# Fitting a helical minibinder to a lipocalin-like domain

The site posed a mixed chemical problem: exposed aliphatic side chains and a tyrosine ring needed covering, but beside them lay a glycine turn and several acidic residues that needed water or polar partners. The target was a lipocalin-like domain-containing protein from Flavobacteriaceae, and the binder was a 91-residue helical design. Every structure and outcome here came from a computational prediction, not from a bench measurement.

Target sequence: MKNNYYLSAIIALFISLTSCSSSDSNDANTPSDMVSSKTWKIESKMLSPTINYGGVEIDDIMILESEETRNYSFKFNADGTFEQYDATGEVLFESTWSLNSDNTILSFGEPIVYVYPVVGEMGGFSSIDIVSISSSKIVGTIESTFGEDDYELTITFI

Starting binder: MDENVKLTKEEIDDFISFLFDLIDLVEKGKDVESRIKKFKEKIKKKFKNPEVRELIKSQLDELEKEGADEKETILKALEDFLKYASKNRAK

The two are predicted to dock like this:
């Protein structure tokens, strides 16, 4: 009895969705298409407010990351999968991603956690509030807390 | 460290970032000496002021001599550098 119609229809639906009306009018890139269009690196992680560390003011917390971590890259595949790569192109972490309907929240299926050895642990984040998306740049914010202070982290992907 | 060598924000950030990279390597049990050698090769490009170059080079030499494979050695170097940098910021 196996429903070949279901299997064919499911496959055709997936293919039709990607090539149907969206493909027919996809001369205009959607934000989701832009996010999935390339492999991204993080250009900056700007803190607000800045921190004073040993008398030195730090605004971009990426200076507290290792060179290896600063060279990670990120791919948001059109099928909804998310991959994080090390500097050599090896996959370090896999998850899922999605944008909400008005493209204001980028969500991850598994939270992304960063540990900063000297500044302390910043907890995992499972979503980014989108400021802007283009084919060359994504800017978003994450609200974070460590110690007794609240921070806004502005992440720029390039 | 040499007294009164002024450091720009970029120079300060670059060296702090490097020291954090070393801390990460030590915590993971990875090769620190190769990374220090690699950083030394970039000194002329990263630091245009000759006095800063000599300061940074002397700090790296001291790290290698004191045992850069020890986290506490790197943390002490970081603390000392932060104190120096806070008093010697170029405008």
């Amino acid at each position: 009895m196996k429903n070949n119609y279901y299997l064919s229809a499911i496959i055709a639906l997936f293919i039709s969705l990607t090539s149907c009306s969206s493909s027919d009018s996809n001369d205009a890139n959607t934000p989701s298409d832009m996010v999935s269009s390339k492999t991204w690196k993080i250009e900056s992680k700007m803190l607000s407010p800045t921190i004073n560390y040993g008398g030195v003011e730090i605004d971009d917390i990426m200076i507290l990351e290792s060179e290896e971590t600063r060279n990670y890259s990120f791919k948001f595949n059109a099928d909804g999968t998310f991959e994080q790569y090390d500097a050599t192109g090896e996959v370090l972490f896999e998850s899922t991603w999605s944008l909400n309907s008005d493209n204001t929240i980028l969500s991850f299926g598994e939270p992304i956690v960063y540990v900063y050895p000297v500044v302390g642990e910043m907890g995992g984040f499972s979503s980014i509030d989108i400021v802007s998306i283009s084919s060359s740049k994504i800017v978003g914010t994450i609200e974070s807390t460590f110690g007794e202070d609240d921070y806004e982290l502005t992440i720029t992907f390039i | 460290m040499d007294e009164n060598v002024k450091l720009t924000k970029e120079e300060i950030d670059d060296f702090i970032s490097f020291l954090f990279d070393l801390i990460d390597l030590v915590e993971k049990g990875k090769d620190v000496e190769s990374r220090i050698k690699k950083f030394k090769e970039k000194i002329k490009k990263k630091f245009k002021n000759p006095e800063v170059r000599e300061l940074i080079k002397s700090q790296l030499d001291e790290l290698e001599k004191e045992g850069a494979d020890e986290k506490e050695t790197i943390l002490k170097a970081l603390e000392d550098f932060l104190k120096y940098a806070s008093k010697n910021r170029a405008k």

The binder initially met the target mainly through helices 1 and 4. Its Ile12, Phe20, Ile23, Leu75 and Leu82 covered a surface that included target Tyr53, Val56, Leu64 and Val118. Binder Lys9, Lys28 and Arg35 formed salt bridges with target Asp59, Glu68 and Glu67, respectively. Each candidate was built from and compared with the baseline, meaning the best design up to that point.

## 1. R35K/L78F

As far as predicted binding went, R35K/L78F was detrimental. On binder helix 2, Lys35 preserved the salt bridge to target Glu67. On helix 4, Phe78 rested against target Tyr53, which leucine had only grazed, and binder Asp21 gained a salt bridge to target Arg70. These contacts did not explain the decline, and the starting design remained the baseline.

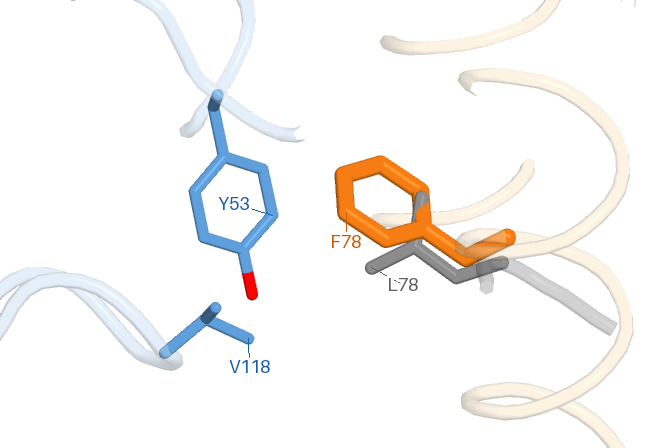
L78F is shown with the old side chain gray, the new one orange, and target Tyr53 and Val118 blue. Throughout, dashed lines are the polar contacts of just the one model drawn; the text counts only contacts that most of the models share.

## 2. F20K

In the case of F20K, modelled binding suffered severely. Phe20 on binder helix 1 had nestled against target Tyr53, Leu64 and Val118, and with lysine there the binder could not be placed reliably. Burying a charge among those side chains was probably too costly, so phenylalanine stayed.

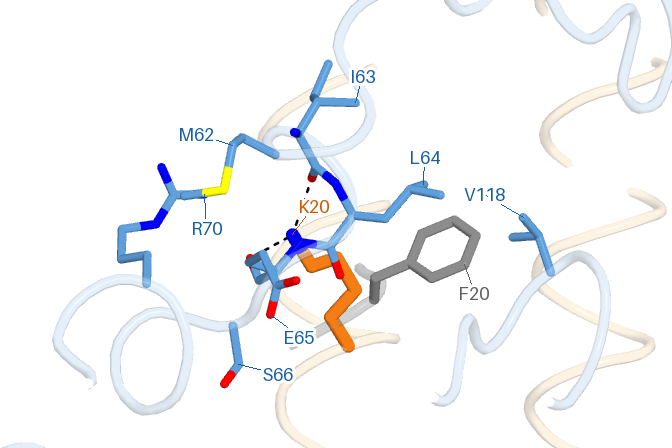
F20K is shown among target residues including Ile63, Leu64 and Val118.

## 3. I16E/R35M

I16E/R35M on the binder sent predicted binding far below the baseline. Ile16 on helix 1 had lightly brushed target Val56, Ile63 and Leu64, while binder Arg35 had paired with target Glu67. The candidate had no dependable binding geometry and was dropped. A carboxylate facing nonpolar residues, the removal of a salt bridge, or both could have been responsible.

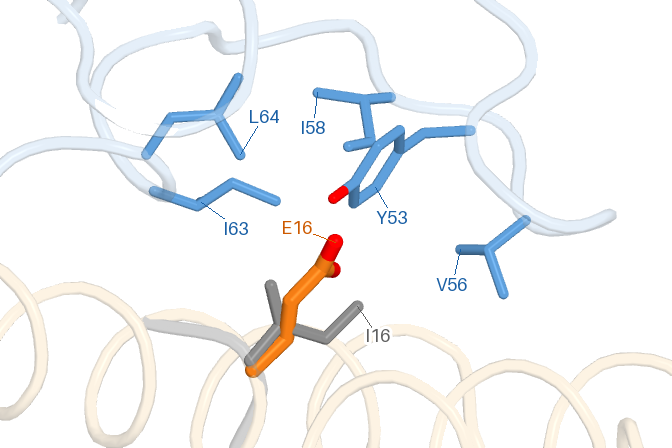
I16E is laid onto the earlier design's pose, near target Tyr53, Val56, Ile58, Ile63 and Leu64.

## 4. E79D/L82A

If tested, E79D/L82A was expected to come out ahead of the baseline. Both replacements shortened side chains on binder helix 4. Glu79 had lacked a steady partner, whereas Asp79 formed a hydrogen bond with target Tyr53. Ala82 kept leucine's contacts with target Tyr53 and Gly54 but no longer reached Val56. Binder Ile16 now lay against that valine, and binder Phe20 lost contact with the tyrosine.

The smaller side chains may have let the helix settle against the glycine turn with the aspartate in hydrogen-bonding position. Neither replacement could be credited alone, and both were carried into the new baseline.

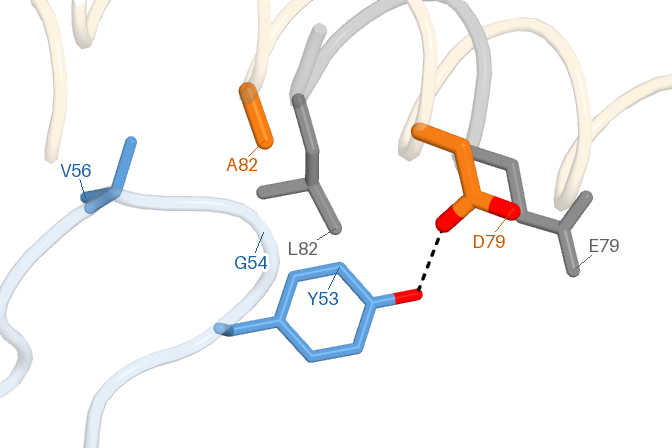
E79D and L82A are shown with target Tyr53, Gly54 and Val56.

## 5. E27W/D79K

When E27W/D79K was applied, the hold on the target was predicted to weaken greatly. Glu27 on binder helix 1 had only skimmed target Pro117, and binder Asp79 had hydrogen-bonded to target Tyr53. No convincing complex emerged, and the pair was discarded. Lysine could not accept a hydrogen bond as aspartate could, though the bulky tryptophan might also have interfered.

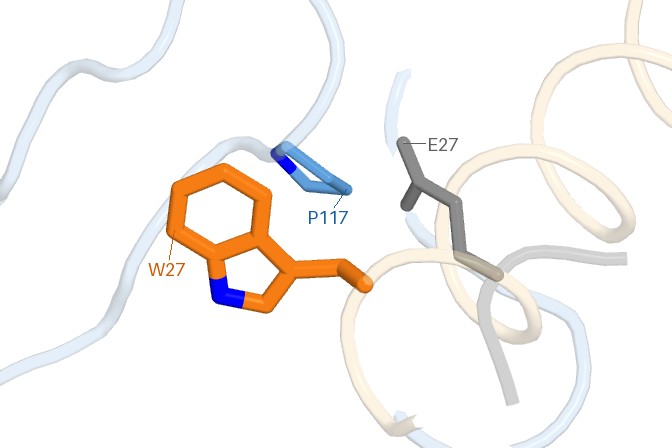
E27W is shown beside target Pro117.

## 6. F20Y/A82M

For F20Y/A82M, the model expected binding to fall steeply. Binder Phe20 had covered target Leu64 and Val118, and binder Ala82 had sat against target Tyr53 and Gly54. The candidate's placement was uncertain, and the baseline stood. A hydroxyl in a nonpolar patch and extra bulk at the turn were both plausible causes.

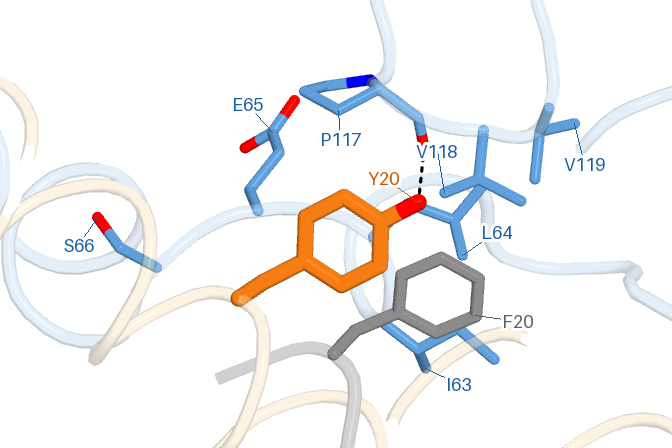
F20Y is shown among target residues including Leu64, Pro117 and Val118.

## 7. D21Y/D79E

As far as binding the target went, D21Y/D79E was computed to be harmful. Asp21 on binder helix 1 had hydrogen-bonded to the backbone of target Glu67 and formed a salt bridge with Arg70. Tyr21 lay against target Ser66 and Glu67 and hydrogen-bonded to the latter, removing a close approach of negative charges but also the salt bridge.

Binder Glu79, one methylene longer than aspartate, lost the hydrogen bond to target Tyr53 and scarcely met it. The losses apparently outweighed a new hydrogen bond from binder Ser17 to the backbone of target Ile63. Neither replacement was kept.

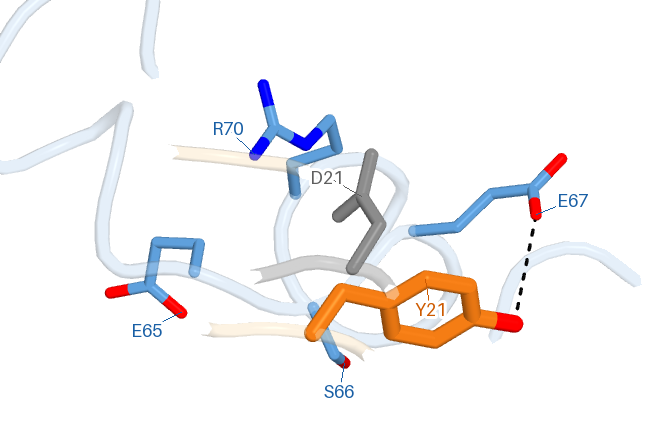
D21Y is shown with target Glu65, Ser66, Glu67 and Arg70.

## 8. A82I/K83I

With A82I/K83I, predicted binding suffered badly. On binder helix 4, Ile82 reached target Val56 as well as Tyr53 and Gly54, while Ile83 lost lysine's faint contact with that glycine. Binder Ile12 and Ile16 both came away from target Val56, and binder Asp79 lost its hydrogen bond to target Tyr53. The branched residue at 82 may have wedged the surfaces apart, although its effect was not isolated. The candidate was set aside.

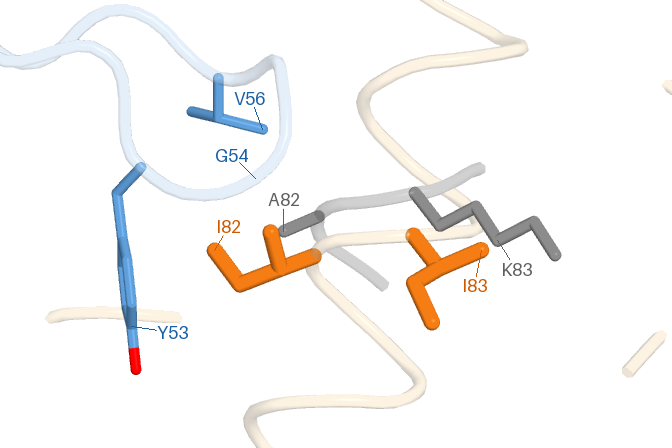
A82I and K83I are shown with target Tyr53, Gly54 and Val56.

## 9. I16M

I16M on the binder raised predicted binding above the baseline. From helix 1, Ile16 had leaned on target Val56, and Met16 kept that contact while extending to target Tyr53. Its longer, unbranched side chain probably reached the ring more easily while keeping the patch nonpolar. Met16 joined Asp79 and Ala82 in the baseline.

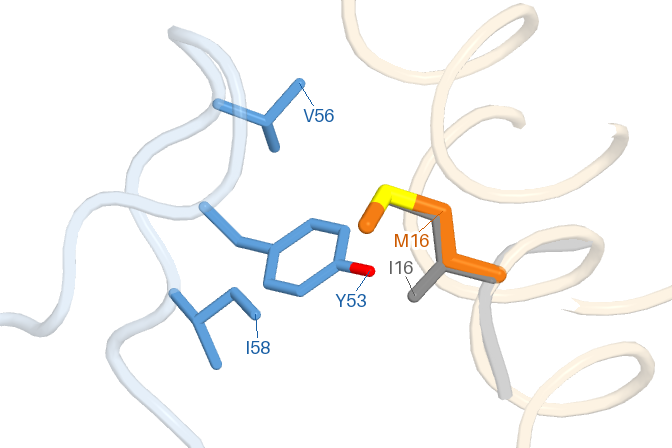
I16M is shown with the old binder laid onto the new pose, near target Tyr53, Val56 and Ile58.

## 10. D21N/D24L

In a test, D21N/D24L was expected to finish behind the baseline. On binder helix 1, Asn21 still touched target Ser66 but lost aspartate's contacts with Glu67, including the backbone hydrogen bond. Binder Leu24 kept the contact with target Ser66 and added Pro117.

Elsewhere, binder Ser17 gained a hydrogen bond to the backbone of target Ile63, and binder Phe20 reached target Ile58. However, binder Lys30 and Arg35 lost their salt bridges to target Glu68 and Glu67. The added packing seemed not to repay the polar losses, and both aspartates were retained.

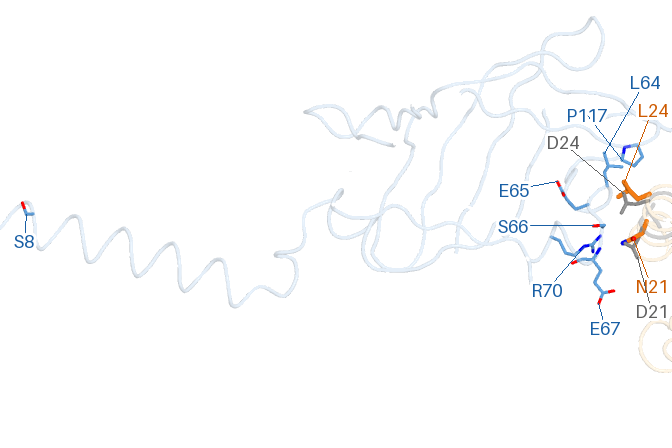
D21N and D24L are shown with target residues including Ser66, Glu67, Arg70 and Pro117.

## 11. I43V/K65A

When I43V/K65A was applied, binding was predicted to persist about unchanged. Binder positions 43 on helix 2 and 65 on helix 3 had no lasting contact with the target before or after, which probably explained the indifference. The replacements were not carried forward.

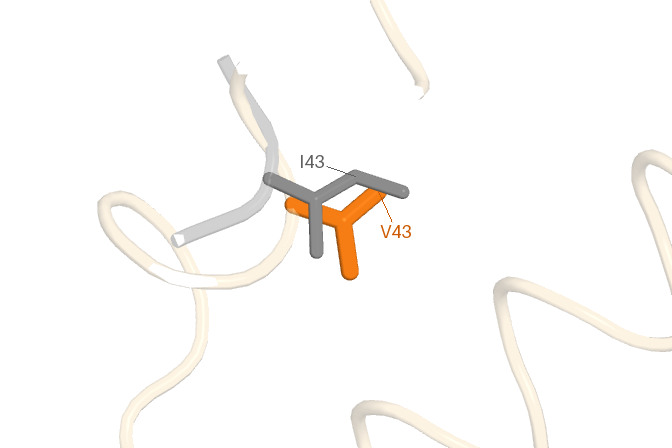
I43V is shown with no target residue close enough to be drawn.

## 12. D21K

For D21K, the model expected binding to fall. Binder Lys21 still lay against target Ser66 and Glu67, but it lost the hydrogen bond to the glutamate's backbone and brought its positive charge up against target Arg70. Reversing the charge beside a glutamate thus appeared to exchange one repulsion for another while giving up a hydrogen-bond acceptor. Asp21 stayed in the baseline.

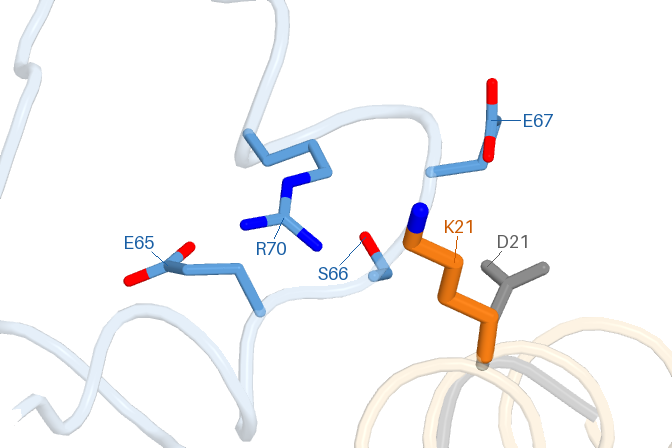
D21K is shown with target Glu65, Ser66, Glu67 and Arg70.

## 13. A82M

As far as modelled binding went, A82M was highly detrimental. Binder Met82 added target Val56 to alanine's contacts with Tyr53 and Gly54. Meanwhile the tyrosine lost its packing against binder Met16 and Leu78 and its hydrogen bond with binder Asp79. This single replacement suggested that bulk at 82 gained a local contact at the expense of its neighbours, much as in the isoleucine candidate. Alanine was retained.

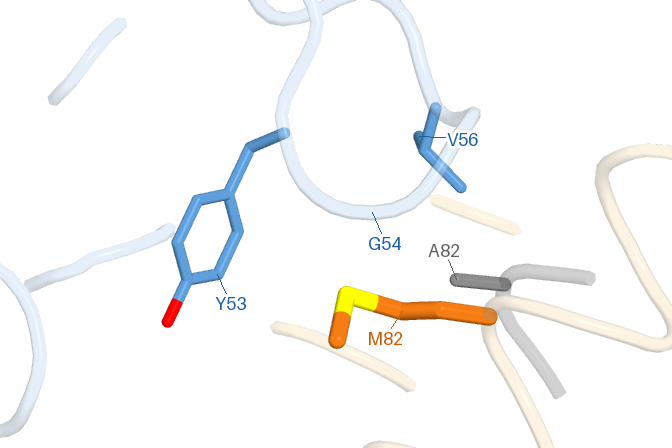
A82M is shown with target Tyr53, Gly54 and Val56.

## 14. D79W

In the case of D79W, computed binding suffered heavily. Binder Asp79 had hydrogen-bonded to target Tyr53, and tryptophan in its place left no trustworthy arrangement of the complex. The large indole probably could neither replace the carboxylate as an acceptor nor fit the same space. The baseline was unchanged.

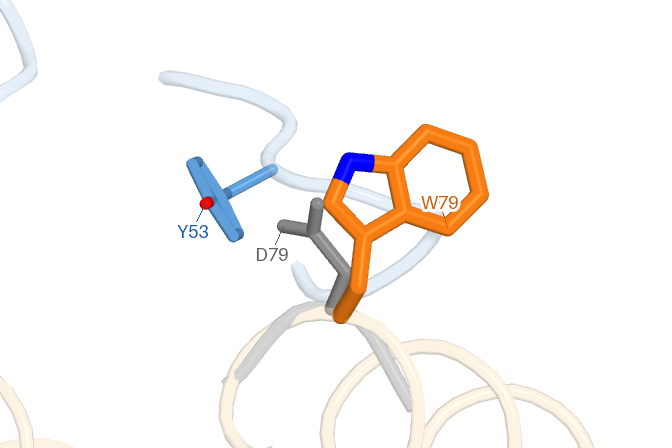
D79W is laid onto the earlier design's pose beside target Tyr53.

## 15. K9Y/D79V

K9Y/D79V on the binder left predicted binding far below the baseline. The replacements removed the charge that paired Lys9 on helix 1 with target Asp59 and the carboxylate that linked binder Asp79 to target Tyr53. The binder found no well-defined position, and either loss might have been the cause. The pair was rejected.

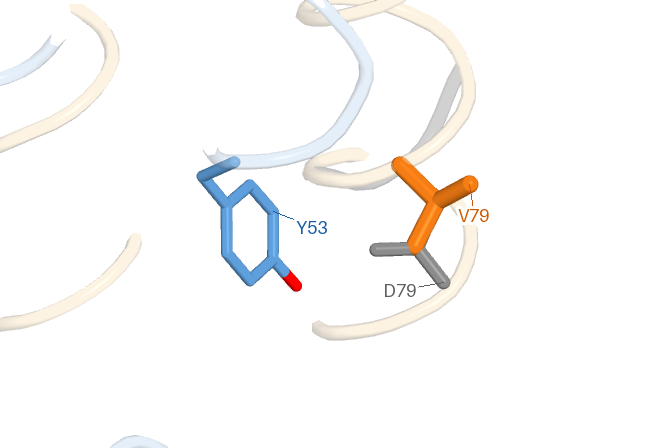
D79V is laid onto the earlier design's pose beside target Tyr53.

## 16. K38R

If tested, K38R was expected to come out roughly level with the baseline. Lys38 on binder helix 2 had no consistent target partner, while Arg38 formed a salt bridge with target Glu67. That glutamate already paired with binder Arg35, so another partner may have added little. The replacement was not adopted.

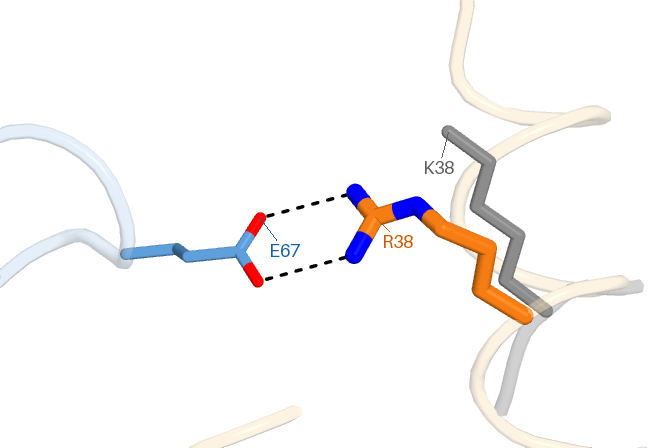
K38R is shown with target Glu67.

## 17. K9Y/S86L

When K9Y/S86L was applied, association with the target was predicted to weaken sharply. Binder Lys9 had paired with target Asp59, and Ser86 on helix 4 had rested on target Gly55. No reliable bound structure resulted, and the candidate was dropped. The missing charge was again a suspect, but leucine could also have crowded the glycine turn.

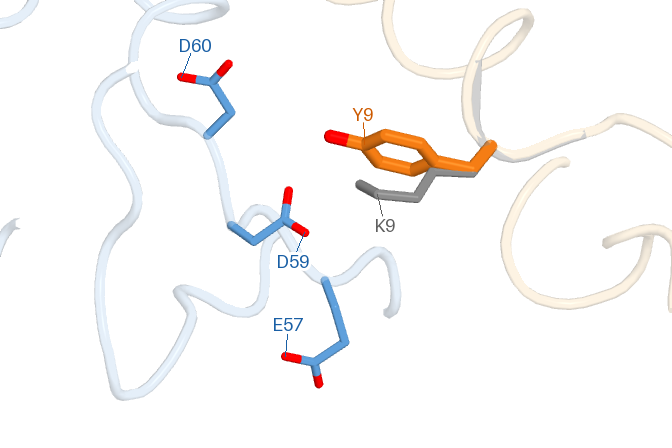
K9Y is laid onto the earlier design's pose near target Glu57, Asp59 and Asp60.

## 18. K83S

For K83S, the model expected binding to hold about steady. Lysine and serine at this position on binder helix 4 both made only glancing contact with target Gly54, so the long, charged side chain seemed to contribute little. The baseline kept Lys83.

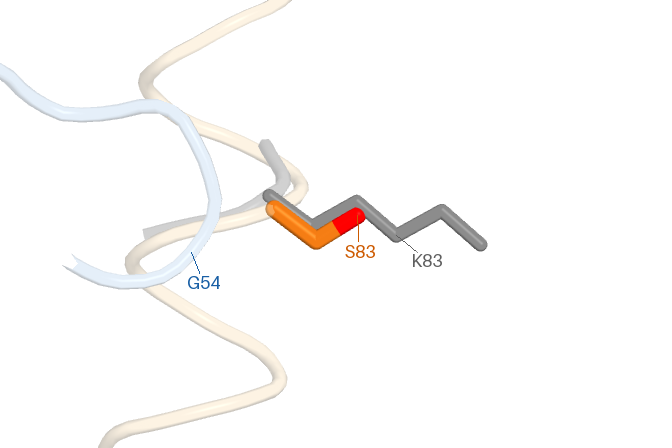
K83S is shown beside target Gly54.

## The resulting design

The best design overall was candidate 9, which carried I16M/E79D/L82A. Its interface was modelled with confidence, and its predicted binding was far better than that of the starting design.

Final binder: MDENVKLTKEEIDDFMSFLFDLIDLVEKGKDVESRIKKFKEKIKKKFKNPEVRELIKSQLDELEKEGADEKETILKALDDFAKYASKNRAK

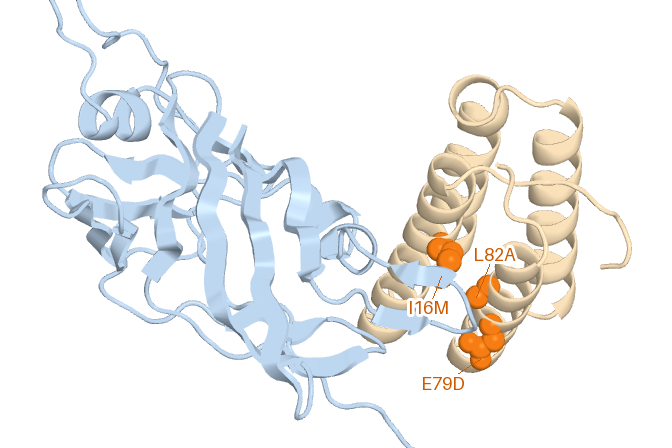
The whole final complex is shown with the target pale blue, the binder pale orange, and the side chains that differ from the start as orange spheres.

## What this target wanted from a binder

The predictions favored a close fit around target Tyr53 and the adjoining glycine turn. On the binder, this meant a flexible, nonpolar Met16, a short hydrogen-bond acceptor in Asp79 and a small Ala82, with Leu78 also against the ring. Binder Phe20 covered target Leu64 and Val118, and binder Ile12, Ile23 and Leu75 completed the nonpolar face, although these last residues were never varied.

At the polar edge, the predictions favored binder Asp21 against the backbone of target Glu67. The best design also kept Lys9 opposite target Asp59, Arg35 opposite target Glu67, and Lys28 and Lys30 opposite target Glu68, though no candidate isolated the value of these positive charges.

The clearest things to avoid on the binder were lysine at 20 or 21, tryptophan at 79 and methionine at 82. Paired replacements also cast doubt on a charge at 16, tyrosine at 9, other bulky residues at 82 and the other alternatives tried for Asp21 and Asp79. Extra contacts did not by themselves improve predicted binding, and the favored side chains were those that left the surrounding packing and hydrogen bonds intact.